User: The target is the iron-sulfur cluster assembly protein CyaY from Cupriavidus necator.

Target sequence: MPPLSESEFLALATQELDRIEATVEAAADAADADIEISRTGNVMELEFENGTKIIINSQAPMQELWVAARAGGFHFRRDGERWIDTRNGGELYAALSGYVSEQAGAALTLG

Starting antibody Fv, with heavy (HC) and light (LC) chains each numbered sequentially: VH: QVQLQESGPGLVKPSQTLSLTCSFSGFPLSSSKKAFGWIRQPSGKGLEWLAYIQKDDDANYNPSLKSRLTISKDTSKNQVSLKITSVTAADTAVYFCARIRKGSFRYWGQGTLVTVSS VL: DIQMTQSTSSLSASVGDRVTITCRASQRIDRHLAWYQQKPGKAVKLLIYYANRLRSGVPSRFSGSGSGTDYTLTISSLQQEDFATYFCQQGYSDTLTFGQGTKLEIK

Modelled complex:
């Protein structure tokens, strides 16, 4: 696919951050897990009961979503309607499920 | 999964202190940010929130009852407790403990009836 | 404190009906509104939180809507098991309050 304009990328990234927030909240409710979600601009922070955090933000110059979790730093690029890890090819929600479950201490399924 | 069980005296005489406990299974209170509260319901009437307590022992009370209420945690017993001093017949109700998150009561116990009678 | 008013204390409907229960706050509560179901002999059950978010495991025939001071619970096709009393509750302030309840009776 051709690269997106900056404004097209920011719109899709904002939509994805909105979807991540809704999905994490629903999964946390289902598992009775305490996850505090905050957002400032293009940066989302998930804070877990054990005091650890996951940071998710968009990077317009790279056209990526970046995830900083206890498991490491990960970069996702849009491929069709999905977001794919640029190094290992994993899908965003499958990967987030793993990162979030580890730091929550409970099984959460996202997306 | 979280399970909550209320325990109370059943019968209390007027002017005495009513003590209630809520016991939990499925997680330790000492390692949890979970908040818990108490709600009561007199026979045939509505629900009345009493208090809730957070991880750091910050407590919030129904202002109409605040002078008579004390909510506390006992992490060694894995319990949350509520005390109501100077009880009258108006305190006769079913008492529920519940898990509260972001202002809503997510899981409720089955309730325990407390009757205030001489 | 924020008073919550459910103007209808009871209502009757038939299986299959669309039922709407209303709740009004004495001031704006910014969608911090929950709905509960209470059946005799059973634990109270959270149905809806944050005005329109369906609790996991609650049937999709239940929905919530509203903003500001006016909120509604809708049951799109009433089932026999929906006979219960329904309470709204605000979580906007540090002092939580419930509506008086609406008893739903099935004809």
């Amino acid at each position: 696919m051709p690269p997106l304009s900056e404004s097209e990328f920011l719109a899709l990234a904002t939509q994805e951050l909105d979807r991540i927030e809704a999905t994490v909240e629903a999964a946390a409710d289902a598992a009775d897990a305490d996850i505090e979600i905050s957002r400032t601009g293009n940066v989302m922070e998930l804070e877990f009961e054990n005091g650890t955090k996951i940071i998710i933000n968009s990077q317009a110059p790279m056209q990526e979503l970046w995830v900083a979790a206890r498991a490491g730093g990960f970069h996702f690029r849009r491929d069709g309607e999905r977001w794919i890890d640029t190094r290992n090819g994993g899908e965003l929600y499958a990967a987030l499920s793993g990162y979030v479950s580890e730091q929550a201490g409970a099984a959460l399924t996202l997306g | 999964q979280v399970q909550l069980q209320e325990s109370g005296p059943g019968l209390v005489k007027p002017s005495q202190t009513l003590s209630l406990t809520c016991s939990f299974s499925g997680f330790p209170l000492s390692s949890s940010k979970k908040a818990f509260g108490w709600i009561r319901q007199p026979s045939g009437k509505g629900l009345e929130w009493l208090a809730y307590i957070q991880k750091d022992d910050d407590a919030n009370y129904n202002p109409s009852l605040k002078s008579r209420l004390t909510i506390s945690k006992d992490t060694s017993k894995n319990q949350v407790s509520l005390k109501i001093t100077s009880v009258t017949a108006a305190d006769t109700a079913v008492y529920f403990c519940a898990r509260i998150r972001k202002g809503s009561f997510r899981y409720w116990g089955q309730g325990t009836l407390v009757t205030v009678s001489s | 404190d924020i008073q919550m008013t459910q103007s209808t204390s009871s209502l009757s409907a038939s299986v299959g009906d669309r039922v709407t229960i209303t709740c009004r706050a004495s001031q704006r509560i910014d969608r911090h509104l929950a709905w509960y179901q209470q059946k005799p002999g059973k634990a109270v059950k959270l149905l809806i939180y944050y005005a329109n978010r369906l609790r996991s495991g609650v049937p999709s025939r239940f929905s919530g809507s509203g903003s500001g001071t006016d909120y509604t619970l809708t049951i799109s096709s009433l089932q026999q098991e929906d006979f219960a009393t329904y309470f709204c509750q605000q979580g906007y302030s540090d002092t939580l309050t419930f509506g008086q309840g609406t008893k739903l009776e099935i004809k």

All structures and all gains or losses in binding are computed predictions, unconfirmed by measurement.

What does the framework swap LC Y49K do?

Model: The predicted effect is negative, so the starting design stays. The tyrosine rests against target D29, while the lysine variant cannot be placed reliably. Lysine might seem a natural partner for an aspartate, but the ring may matter more here than charge.

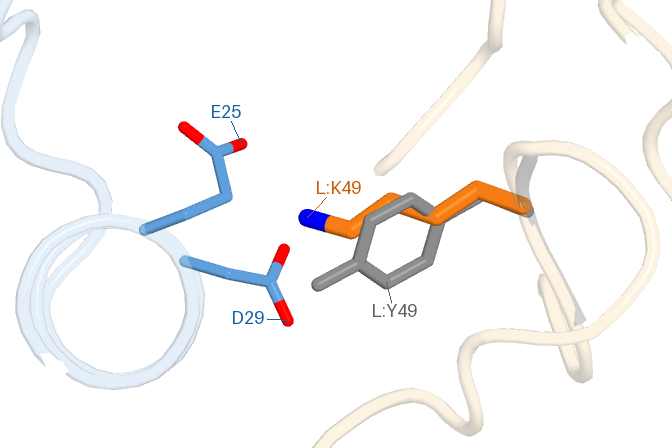
LC Y49K is shown near target E25 and D29, with the old side chain gray, the new one orange and target residues blue. Here and below, any dashes link polar atoms that lie close in one sampled model; the text counts only contacts that most of the models share.

User: What about HC R99Y, in CDR-H3?

Model: This variant is predicted to bind more weakly. The arginine forms salt bridges with D32 and D34 in a target loop. The variant has no dependable pose, but a neutral tyrosine could not reproduce that charge pairing.

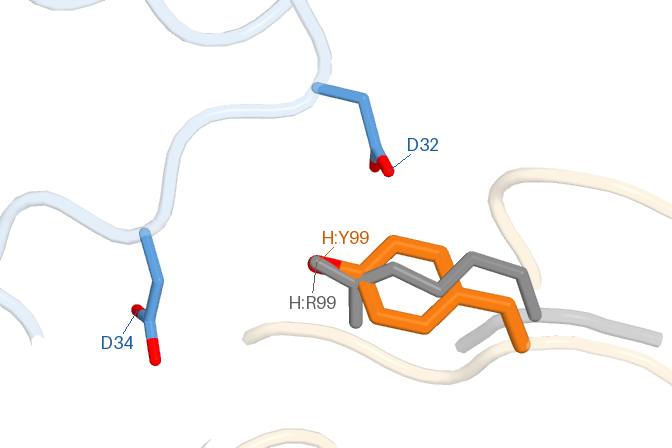
HC R99Y is shown with target D32 and D34.

User: How does LC S56D, in CDR-L2, fare?

Model: It is expected to hurt. The serine sits against A30 in a target helix. The variant's placement is uncertain, so repulsion between the new aspartate and nearby target D29 is only a plausible explanation.

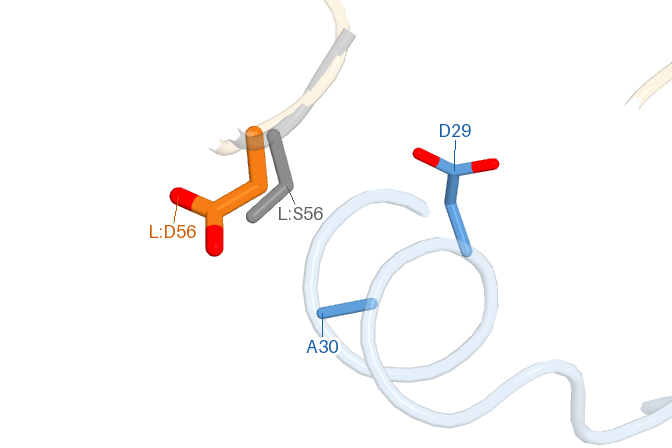
LC S56D appears beside target D29 and A30.

User: And HC R99K?

Model: The swap is predicted to be harmful, and arginine stays. No trustworthy pose shows whether lysine reaches target D32 and D34. Since tyrosine also does worse, the position seems to need arginine's reach and broad hydrogen-bonding tip, beyond positive charge alone.

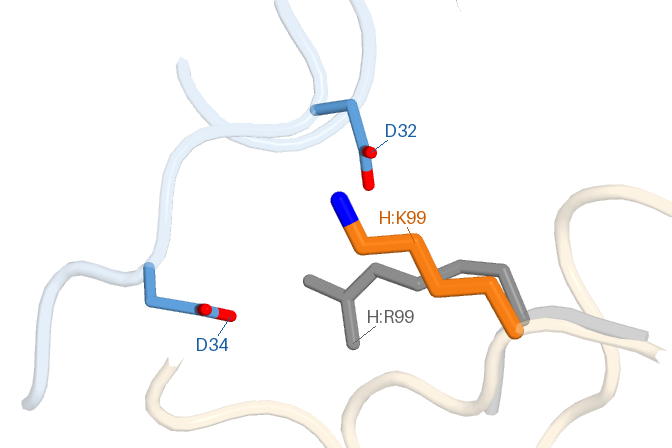
HC R99K is drawn with target D32 and D34.

User: What happens with HC I100L/LC R53Y, in CDR-H3 and CDR-L2?

Model: The modelled interface improves, making this the best design so far. Neither residue at HC 100 holds a lasting contact with the target. LC R53 only grazes target E25, whereas the tyrosine lies against it.

Elsewhere, LC Y49 gains a hydrogen bond to target E25, HC K34 a salt bridge to target D32, and HC R101 packing against target A28. Hydrogen bonds from HC S32 to target E49 and from HC R101 to the target I35 backbone disappear, as does LC S56's contact with target A30. The new ring may help seat the E25 helix, but neither swap can be credited alone.

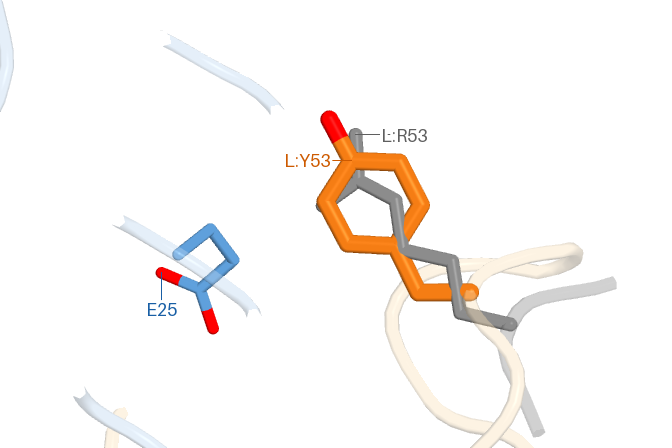
LC R53Y is shown beside target E25.

User: With that pair carried forward, what does HC R106Y in CDR-H3 do?

Model: Its predicted effect is negative. The swap removes a salt bridge to target D29, and the variant has no convincing pose. Tyrosine may be too bulky or poorly oriented here, though this result cannot separate fit from charge.

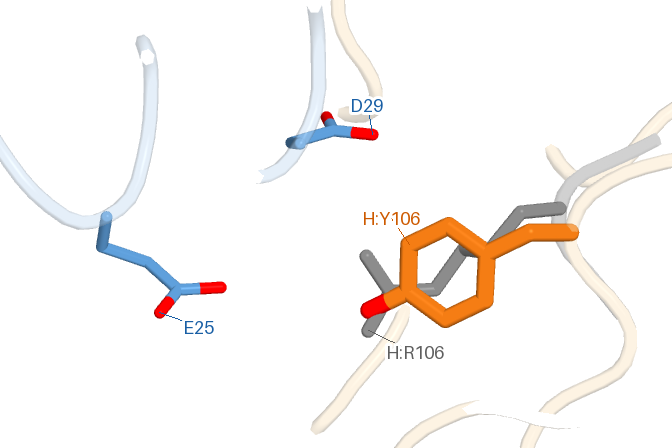
HC R106Y appears with target E25 and D29.

User: What about LC G91S, in CDR-L3?

Model: It is predicted to be harmless but brings no gain, so glycine stays. Neither residue engages the target consistently, which probably explains the indifference.

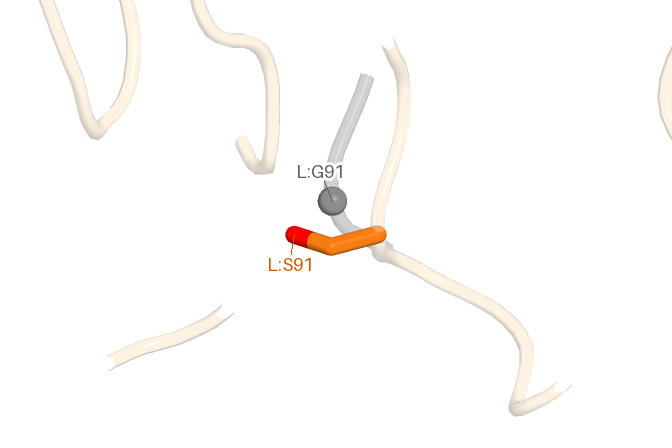
LC G91S is shown with no target residue close enough to draw.

User: And HC K33H, in CDR-H1?

Model: Predicted binding is about the same, and the swap is not kept. Both residues lie against target E49 and make a backbone hydrogen bond with it, neither of which requires lysine's charge. HC R106 gains a salt bridge to target E25, without evident benefit.

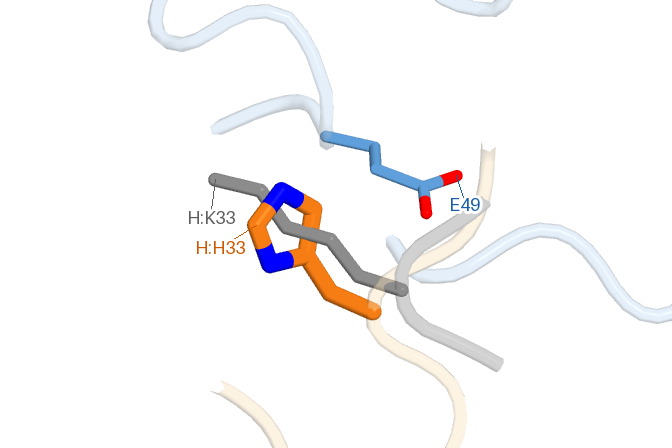
HC K33H is drawn beside target E49.

User: How does HC R106H compare?

Model: This variant is predicted to bind more tightly and becomes the best design so far. A hydrogen bond replaces the salt bridge to target D29, and LC S56 regains its contact with target A30. Taken with the tyrosine result, this suggests that a compact polar partner suits the spot and a full positive charge is unnecessary.

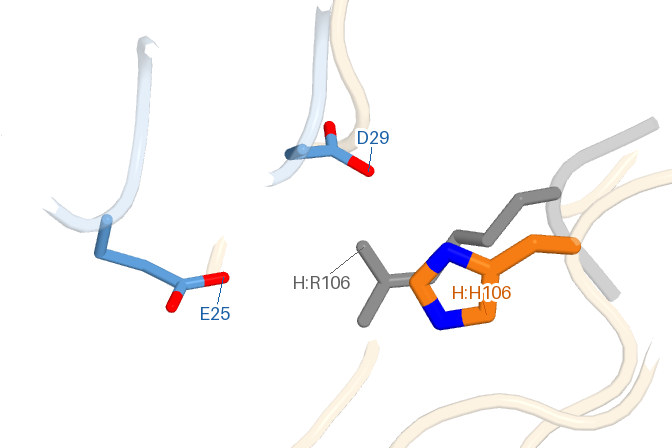
HC R106H is shown with target E25 and D29.

User: On that design, what does HC K102Y in CDR-H3 do?

Model: The modelled interface deteriorates sharply. The lysine makes a salt bridge with target E25 and a hydrogen bond to the target I35 backbone. The variant cannot be positioned with confidence, but tyrosine lacks the flexible, charged tip that appears to serve both partners.

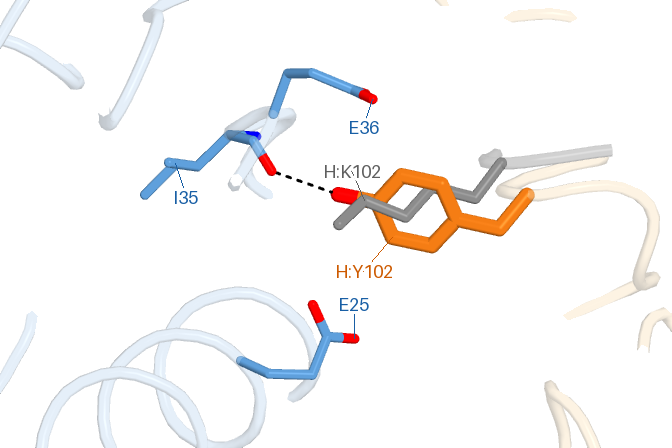
HC K102Y appears with target E25, I35 and E36.

User: What about HC Y107R, also in CDR-H3?

Model: It is expected to hurt badly. Arginine keeps the tyrosine's packing against target D32 and adds a salt bridge to it. HC V2 and HC R99 also gain contacts with that aspartate, and HC K33 gains a hydrogen bond to the target E49 backbone.

However, HC K34 loses its salt bridge to target D32, HC K102 its bond to target I35, and LC Y49 its packing against target D29. The arginine may disturb better-placed partners, though the contacts do not clearly explain so large a drop.

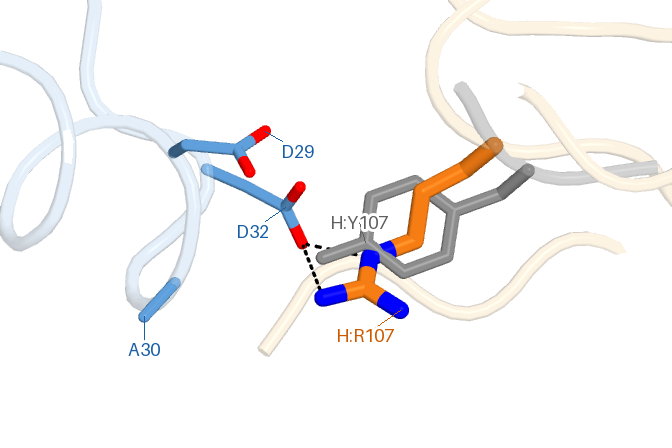
HC Y107R is drawn with target D29, A30 and D32.

User: And HC K102S?

Model: The predicted effect is strongly negative. Serine keeps neither of the lysine's links to target E25 and I35, and LC S56 leaves target A30. With small and large neutral replacements both faring poorly, length combined with charge looks important.

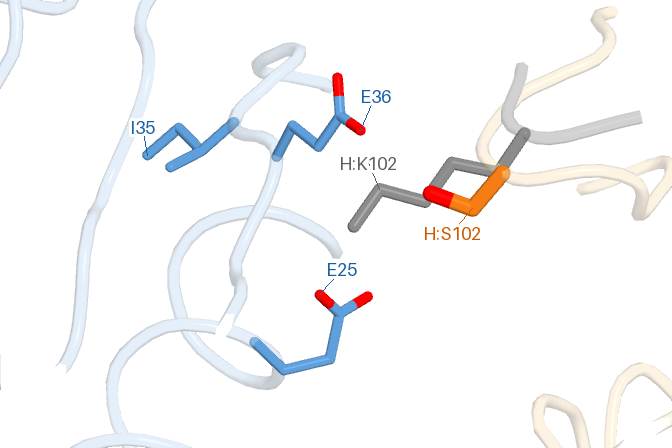
HC K102S is shown with target E25, I35 and E36.

User: What does HC S30D, in CDR-H1, do?

Model: It is predicted to be helpful and joins the best design so far. Neither serine nor aspartate touches the target steadily, but the neighbours gain packing: HC F27 against target D32, HC P28 against target A31 and HC L29 against target A33. HC V2 loses its packing with target D32, and HC K33 its backbone hydrogen bond with target E49. The benefit seems indirect, perhaps through a shift in how CDR-H1 sits.

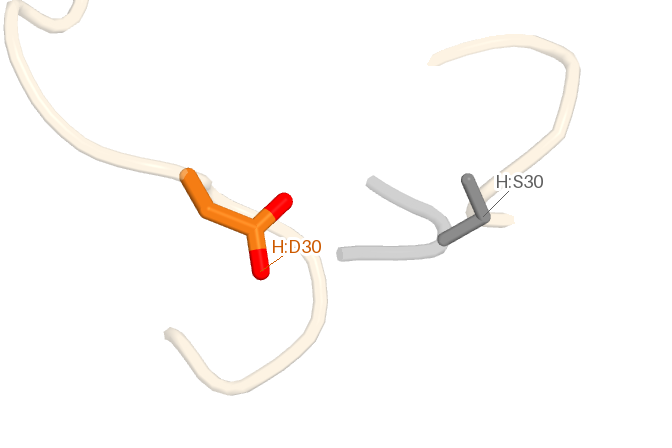
HC S30D appears with no target residue near enough to draw.

User: From there, how does LC Y49D fare?

Model: It is predicted to bind far more weakly. Here the tyrosine hydrogen-bonds to target E25 and lies against both E25 and D29. Aspartate holds none of these contacts, and LC S56 loses its backbone hydrogen bond to target D29 and its packing with A30. A short acid is probably both too small and repelled by this acidic helix.

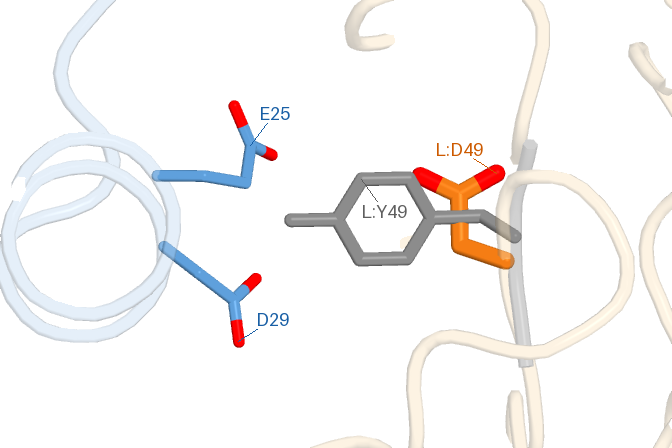
LC Y49D is drawn with target E25 and D29.

User: What about LC Y49R?

Model: That swap is predicted to be very harmful. Arginine forms a salt bridge with target E25, and HC R101 gains bridges to target D29 and D34. Yet the tyrosine's packing is gone, along with LC S56's contact with target A30. Extra charge pairs apparently cannot replace the ring's fit.

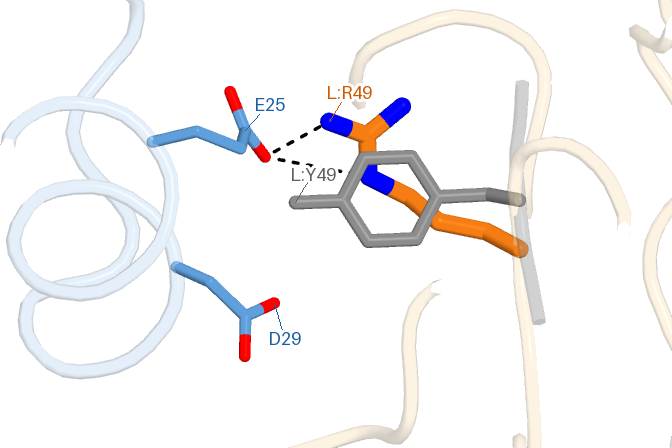
LC Y49R is shown beside target E25 and D29.

User: What does HC K33H do in the current design?

Model: Its predicted effect is again neutral, so lysine stays. Either residue rests against target E49. LC S56 loses contact with target A30 at no clear cost, suggesting that this contact alone is not decisive.

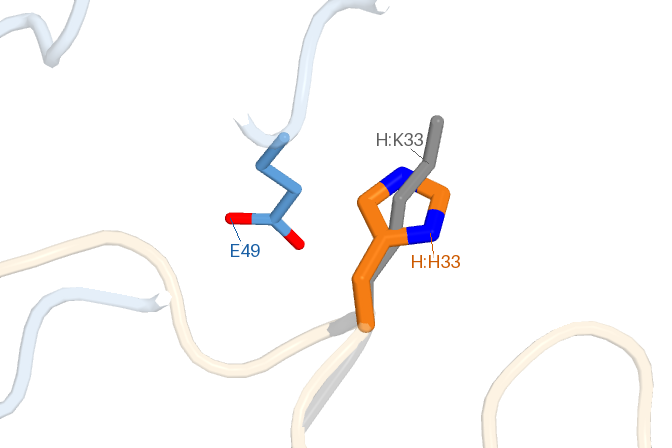
HC K33H appears next to target E49.

User: And HC Y107H/LC S56G?

Model: The modelled interface deteriorates, and neither swap is kept. Histidine only brushes target D32, where tyrosine packs against it. Glycine just skims target D29, giving up the serine's backbone hydrogen bond there and its contact with target A30. Both smaller residues seem to loosen the fit, but their shares cannot be separated.

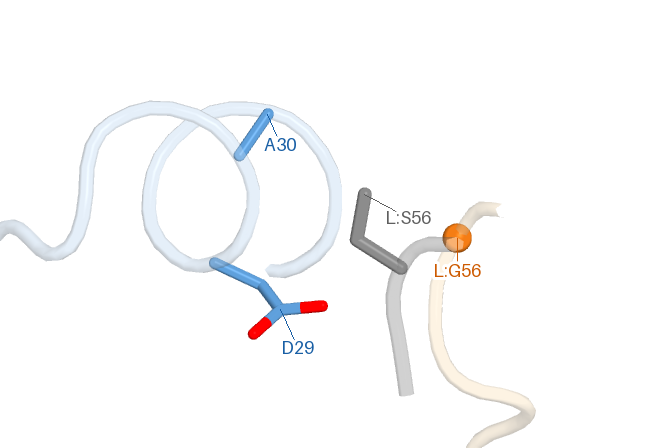
LC S56G is drawn with target D29 and A30.

User: How about LC Y49V?

Model: It is expected to hurt greatly. Valine loses the tyrosine's contacts with target E25 and D29. LC S56 also lets go of target D29 and A30, and HC R99 no longer packs against target D32. A small hydrophobic side chain seems unable to stand in for the ring and its hydroxyl.

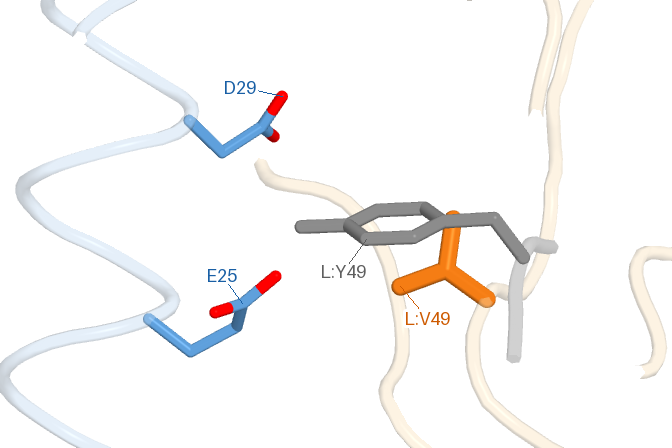
LC Y49V is shown with target E25 and D29.

User: Which design is best overall, and what does this target want?

Model: The best carries HC S30D/I100L/R106H and LC R53Y. It is predicted to bind far more tightly than the start, with moderate confidence in the modelled interface.

Its sequence: VH: QVQLQESGPGLVKPSQTLSLTCSFSGFPLDSSKKAFGWIRQPSGKGLEWLAYIQKDDDANYNPSLKSRLTISKDTSKNQVSLKITSVTAADTAVYFCARLRKGSFHYWGQGTLVTVSS VL: DIQMTQSTSSLSASVGDRVTITCRASQRIDRHLAWYQQKPGKAVKLLIYYANYLRSGVPSRFSGSGSGTDYTLTISSLQQEDFATYFCQQGYSDTLTFGQGTKLEIK

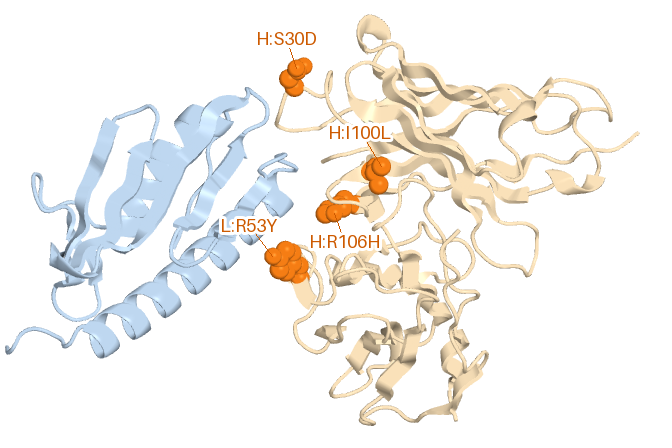
The whole final complex shows the target in pale blue and the binder in pale orange, with side chains that differ from the start as orange spheres.

The predictions favor long basic side chains and well-fitted rings over the acidic target patch of E25, D29, D32 and D34. They prefer arginine at HC 99 for target D32 and D34, and lysine at HC 102 for target E25 and the I35 backbone. HC K34, HC K55, HC R101 and LC R55 add salt bridges to target D32, E49, E25 and D29 respectively, though no swap tests them.

Tyrosine is favored at LC 49 against target E25 and D29, and at HC 107 against target D32. Near target D29, the preference is for histidine at HC 106 and serine at LC 56. HC L100 and LC Y53 are favored as a pair, and HC D30 appears to help CDR-H1 pack indirectly.

The predictions argue against replacing HC R99 or HC K102, putting acids at LC 49 or LC 56, and trading LC Y49 or HC Y107 for a positive charge, even when a new salt bridge forms.